# Designing a minibinder against a DUF5069 domain-containing protein

The target is a DUF5069 domain-containing protein from a Verrucomicrobiota bacterium.

Target sequence: MRSLIVEIVSFCVAIPPFRVRLAFRVHHSLRDVRQVVIFLMNKKGKDLTKEPPRSPKTRVGGYAILGRTIDKCRALLWGNIGEYHFDCPLDNMLFGFKGIKGDDFKAFVETGASDDEIARWVDRNGAPKSEEEKWAWSEETLKVNPYQDPEKRDWYVEQLQPLGLDPKTTPLFDWLETDDKVSYKKAA

Starting minibinder: MKKTAEEKALDEFIDRFVPENLKEEAKKARKEGKIKKFIKRLGKDYGYALVKKYKKLLERVKKEEKQ

All structures and outcomes below are computed predictions, not experimental measurements.

## Round 1: D45M

The likely effect of D45M is that predicted binding gets much weaker. In the starting design, Asp45 on the binder's third helix hydrogen-bonds to the target's His85, including its backbone, and rests against His85 and Cys88 in a target loop. With methionine there, the complex can no longer be modelled reliably.

Methionine offers greasy bulk but cannot reproduce a carboxylate's hydrogen bonds, so my inference is that this loop needs a short, polar partner. Asp45 stays.

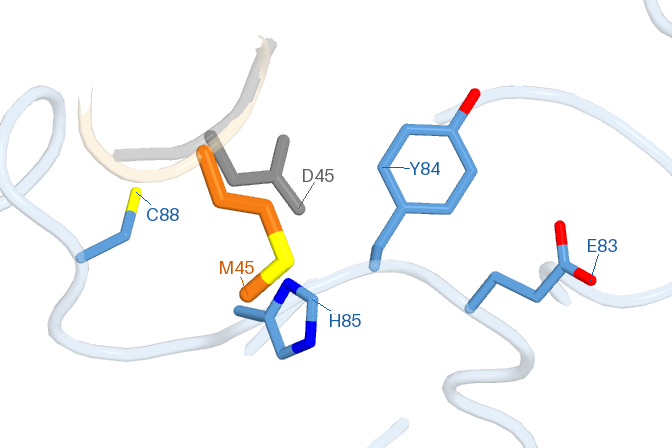
D45M laid onto the earlier design's pose near the target's Glu83, Tyr84, His85 and Cys88, with the old side chain gray, the new one orange and target residues blue. These views use one predicted model apiece and draw its polar contacts as dashes; the description keeps to bonds found in a majority of the models.

## Round 2: G43V

G43V makes predicted binding weaker. Gly43, also on the third helix, only grazes the target's Trp155, and the valine variant has no dependable placement on the target.

Filling the space beside a tryptophan can look attractive, but valine branches right next to the backbone and may crowd a spot where the proteins need to sit close. Glycine is retained.

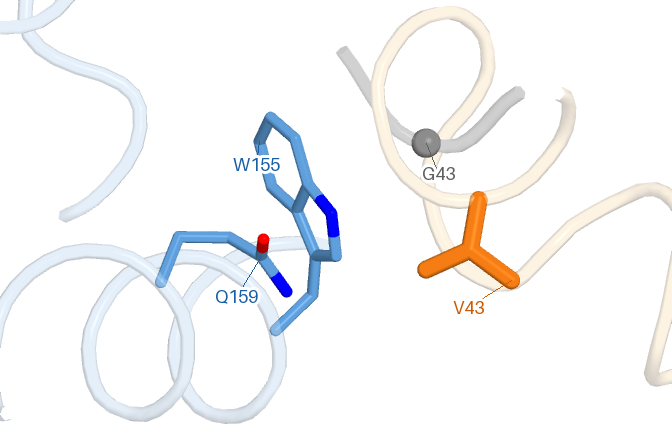
G43V with the target's Trp155 and Gln159.

## Round 3: K55V

The K55V mutant is expected to bind the target far less avidly than the running best. Lys55, on the binder's fourth helix, forms a salt bridge with the target's Glu158. With valine, no trustworthy binding arrangement emerges.

Valine gives up the charge and is probably too short to offer another contact in exchange. The starting design remains the running best.

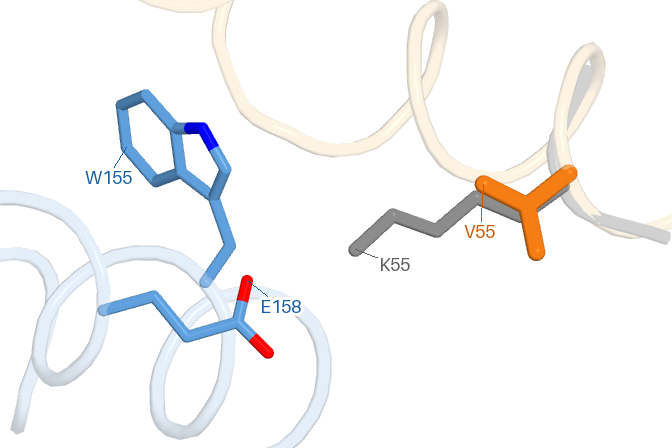
K55V beside the target's Trp155 and Glu158.

## Round 4: R41V

The likely effect of R41V is a large loss of computed binding strength. The binder's Arg41 extends from the third helix across the target's Glu83, Tyr84 and His85, though it also sits near the positive charge of the target's Arg68. The valine variant has no clear docking position.

Removing a possible repulsion is evidently not enough. A short, branched hydrocarbon probably lacks the reach and polarity to cover this loop, and the substitution is dropped.

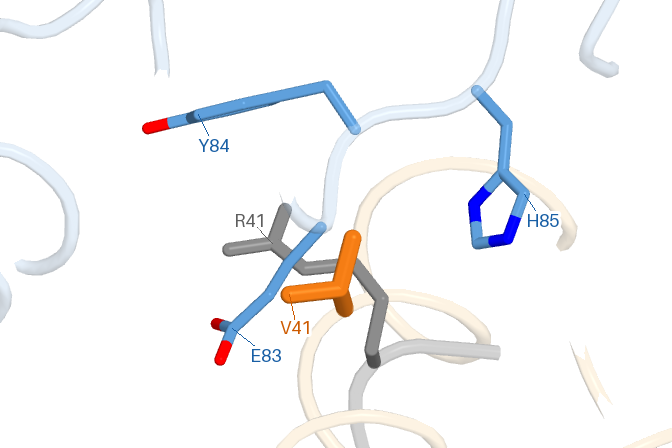
R41V next to the target's Glu83, Tyr84 and His85.

## Round 5: L22E+K55R

L22E+K55R makes binding much weaker in the prediction. Leu22, on the binder's second helix, lies against the target's His85, while Lys55 pairs with the target's Glu158. After both substitutions, the binder's placement is uncertain.

Arginine could in principle keep the salt bridge, whereas glutamate puts a charge where a hydrophobic side chain was. That makes L22E the more suspicious chemically, but this variant cannot separate the two. Neither is kept.

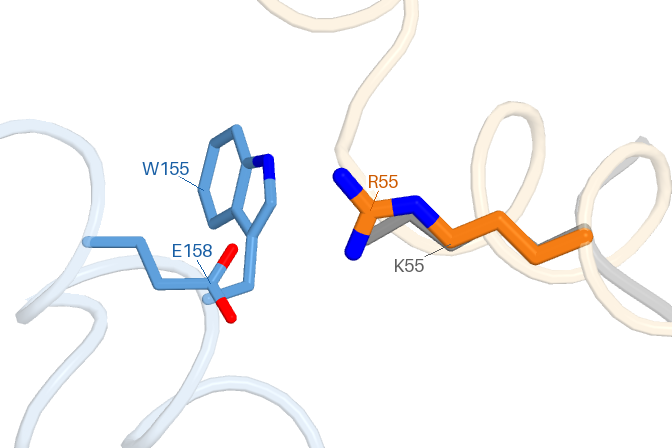
The K55R substitution, with the variant laid onto the earlier design's pose, near the target's Trp155 and Glu158.

## Round 6: L22A+E25A

As modelled, the L22A+E25A mutant should bind the target much less avidly than the running best. Both binder residues contact the target's His85 from the second helix, and Glu25 also hydrogen-bonds to it. The double alanine variant gives no reliable complex.

Trimming both side chains would remove this helix's hold on the histidine, which plausibly explains the loss, although their separate shares are unknown. Both original residues stay.

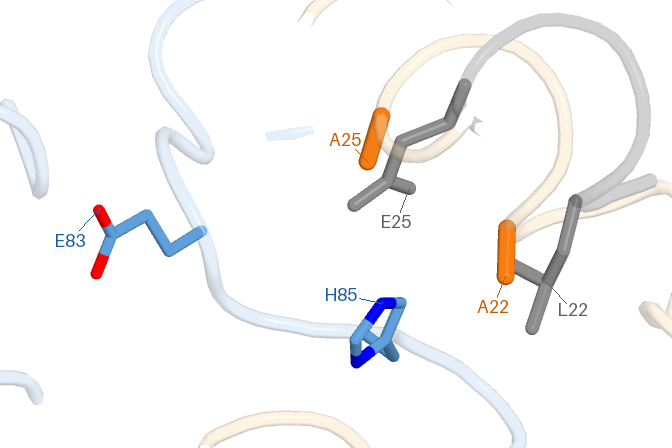
L22A+E25A with the target's Glu83 and His85.

## Round 7: K55F

The predicted effect of K55F is that binding gets stronger. The binder gives up the salt bridge from Lys55 to the target's Glu158, and the new Phe55 makes light contact with the target's Trp155.

So the salt bridge is replaceable. Exposed ion pairs often contribute little because water competes for both charges, and an aromatic ring may reach toward the tryptophan where valine cannot. The contact is faint, though, so it may not be the whole explanation. K55F becomes the running best.

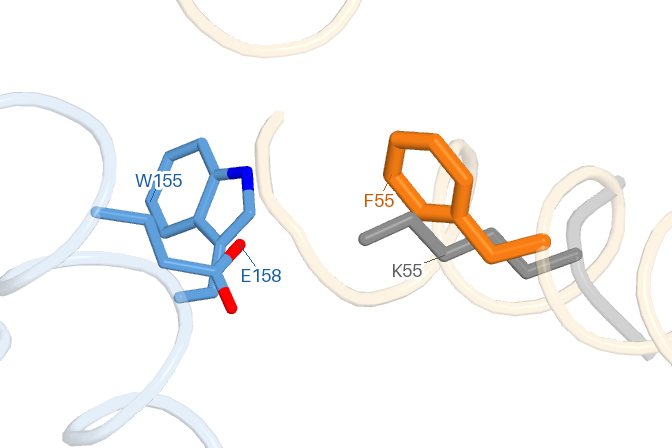
K55F alongside the target's Trp155 and Glu158.

## Round 8: L22A

L22A is predicted to make binding much weaker. In the running best, the binder's Leu22 only brushes the target's His85, yet shortening it leaves the complex without a dependable model.

This time Glu25 is intact, so losing the leucine is enough by itself. Such a marginal contact hardly explains the size of the drop; Leu22 may also help hold the binder's own helices in position. It stays.

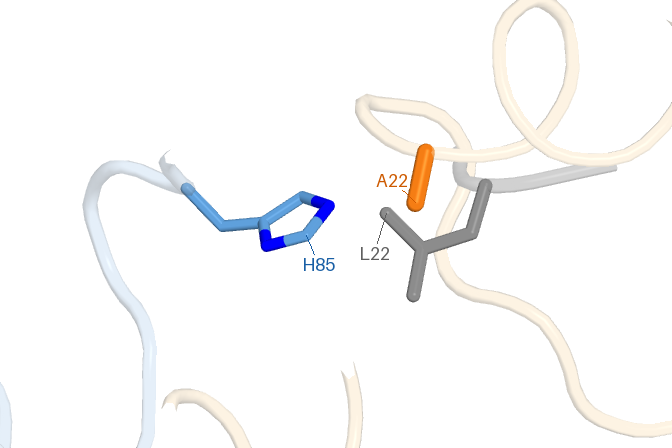
L22A near the target's His85.

## Round 9: R16E+F55K

The R16E+F55K mutant is expected to bind the target far less avidly than the running best. Position 16, on the binder's first helix, has no persistent target contact as either arginine or glutamate. Restoring Lys55 recovers the salt bridge with the target's Glu158 and loses the light contact with Trp155.

Undoing round 7 presumably accounts for some of the decline. The charge reversal at 16 might act indirectly, but it is not tested alone. The running best keeps Arg16 and Phe55.

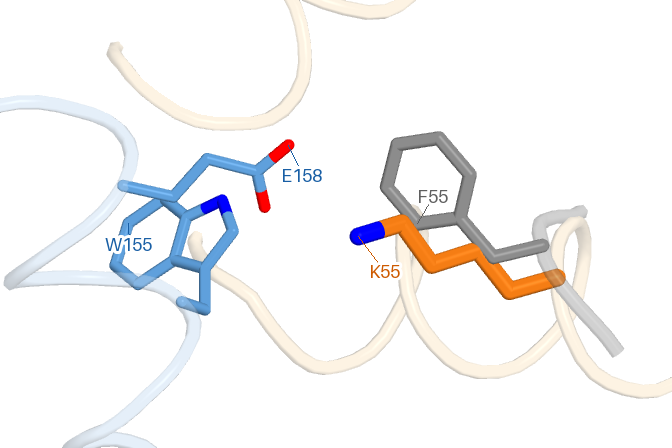
The F55K substitution with the target's Trp155 and Glu158.

## Round 10: K40L

The likely effect of K40L is that modelled binding weakens sharply. Lys40, on the binder's third helix, has only a glancing contact with the target's Gln159. The leucine variant cannot be placed with any assurance.

That contact alone doesn't explain the result. The target has acidic residues nearby, so a flexible positive side chain may suit the area better than a hydrophobic one. Lys40 is retained.

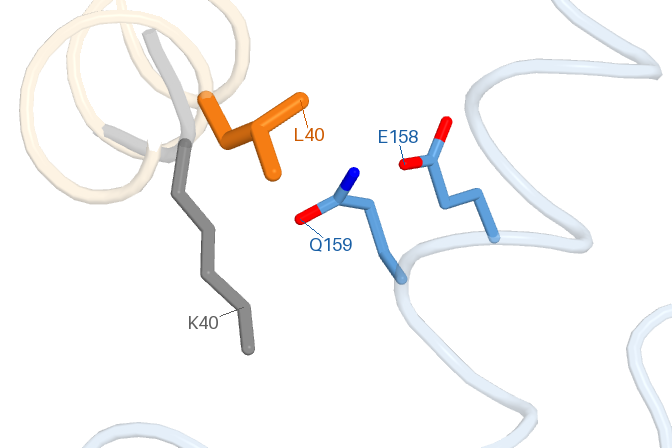
K40L near the target's Glu158 and Gln159.

## Round 11: L22K

L22K makes expected binding much weaker. Lysine replaces the binder leucine that skims the target's His85, and again no convincing complex results.

Alanine and lysine now both fare badly here on their own, as does glutamate in a double substitution. The common thread seems to be loss of leucine's hydrophobic bulk, possibly important to the binder's fold. The running best is unchanged.

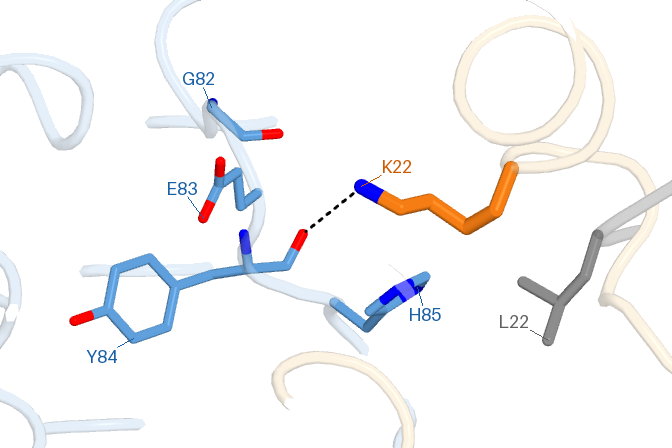
L22K beside the target's Gly82, Glu83, Tyr84 and His85.

## Round 12: R41K

The R41K mutant is predicted to bind the target much less avidly than the running best. The binder's Arg41 still lies along the target's Glu83, Tyr84 and His85, close to Arg68. With lysine, the binding arrangement becomes unreliable.

Keeping the positive charge is therefore insufficient. Arginine ends in a flat group with several hydrogen-bond donors, and lysine's compact ammonium tip may fit this loop less well. Arg41 stays for this round.

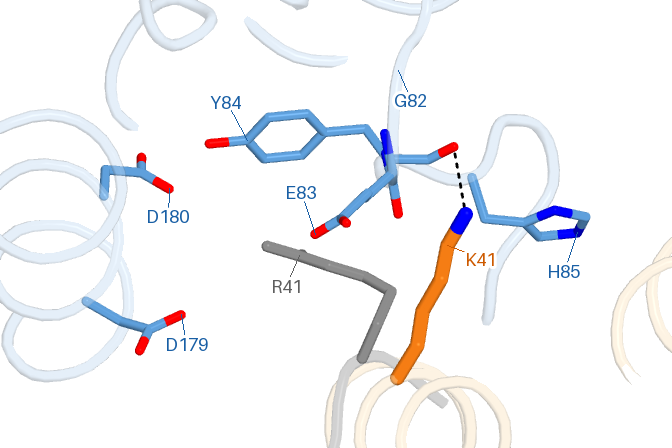
R41K with the target's Gly82 to His85 loop, Asp179 and Asp180.

## Round 13: A49E

The predicted effect of A49E is that binding gets stronger. Ala49, on the binder's fourth helix, has no lasting contact with the target. Glu49 sits close to the target's Glu151, a pairing of like charges that would normally be unfavorable.

The contacts do not explain this gain. Glutamate might stabilize its own helix through nearby binder lysines, or respond to the target's Lys152, but both are guesses. A49E joins K55F in the running best.

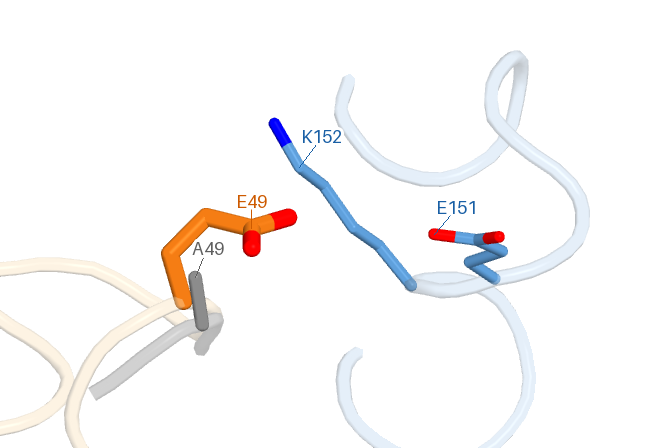
A49E near the target's Glu151 and Lys152.

## Round 14: R41Q

R41Q makes essentially no difference to predicted binding. The binder's Gln41 keeps contact with the target's Glu83 and Tyr84, loses His85, and no longer puts a positive charge beside Arg68. Elsewhere, the binder's Lys40 settles against the target's Asp179 and forms a salt bridge, while the binder's Lys44 moves near Arg68, creating a new like-charge pairing.

The gains and losses appear to cancel. Glutamine, like arginine, has a flat, hydrogen-bonding end, which may be why it is tolerated where valine and lysine are not. With no clear gain, the running best keeps Arg41.

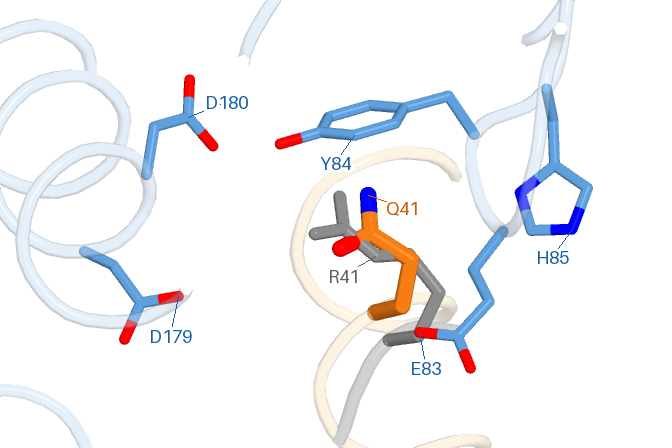
R41Q with the target's Glu83, Tyr84, His85, Asp179 and Asp180.

## Round 15: R41Q+F55Y

As modelled, the R41Q+F55Y mutant should bind the target more avidly than the running best. The binder's Gln41 again rests on the target's Glu83 and Tyr84, and Tyr55 sits firmly against the target's Trp155, which phenylalanine only grazed. The binder also gains salt bridges from Lys40 to the target's Asp179 and from Lys44 to Asp180, plus a backbone-to-backbone hydrogen bond from Asp45 to the target's Leu90.

Since R41Q alone is neutral, the comparison points to F55Y as the source of the gain, at least with Gln41 present. Tyrosine keeps the aromatic ring, and its hydroxyl may suit a partly exposed site better. Both substitutions are kept.

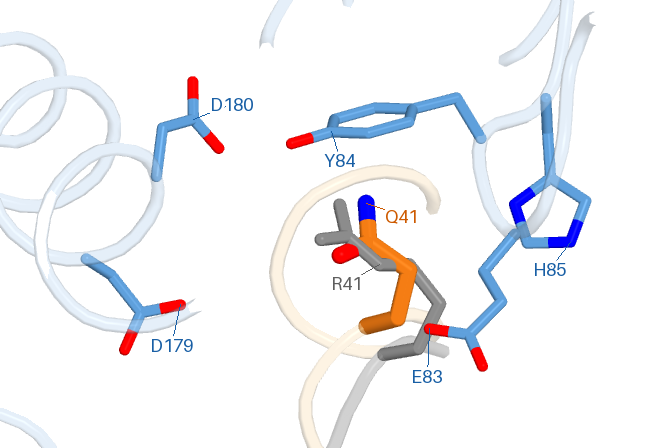
The R41Q substitution of this pair near the target's Glu83, Tyr84, His85, Asp179 and Asp180.

## What the target wants from a binder

The best design overall carries R41Q+A49E+K55Y. It is predicted to bind far better than the start, and its interface is modelled with confidence.

Final sequence: MKKTAEEKALDEFIDRFVPENLKEEAKKARKEGKIKKFIKQLGKDYGYELVKKYYKLLERVKKEEKQ

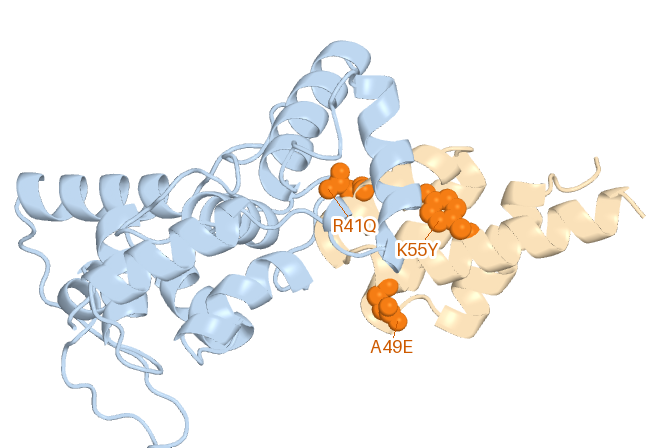
The whole final complex, with the target pale blue, the binder pale orange and side chains that differ from the start as orange spheres.

At the target's loop around His85, the predictions favor polar partners. The binder's Asp45 and Glu25 hydrogen-bond to the histidine, Tyr46 covers His85, Cys88 and Pro89, and Lys37 pairs with Glu83. Binder position 41 does best with a flat, polar end group, either glutamine or arginine.

Around the target's Trp155, they favor aromatic and hydrophobic contact from the binder's Tyr48, Val51 and Tyr55, with a ring at 55 preferred over the original salt bridge. The target's acidic residues are met by binder lysines: Lys40 and Lys44 at Asp179, Lys44 also at Asp180, and Lys52 at Glu151. Glu49 is favored too, for reasons the contacts leave open.

The predictions argue against methionine at binder position 45, valine at 41, 43 or 55, lysine at 41 and leucine at 40. They also favor leaving Leu22 alone, even though it makes little direct contact with the target.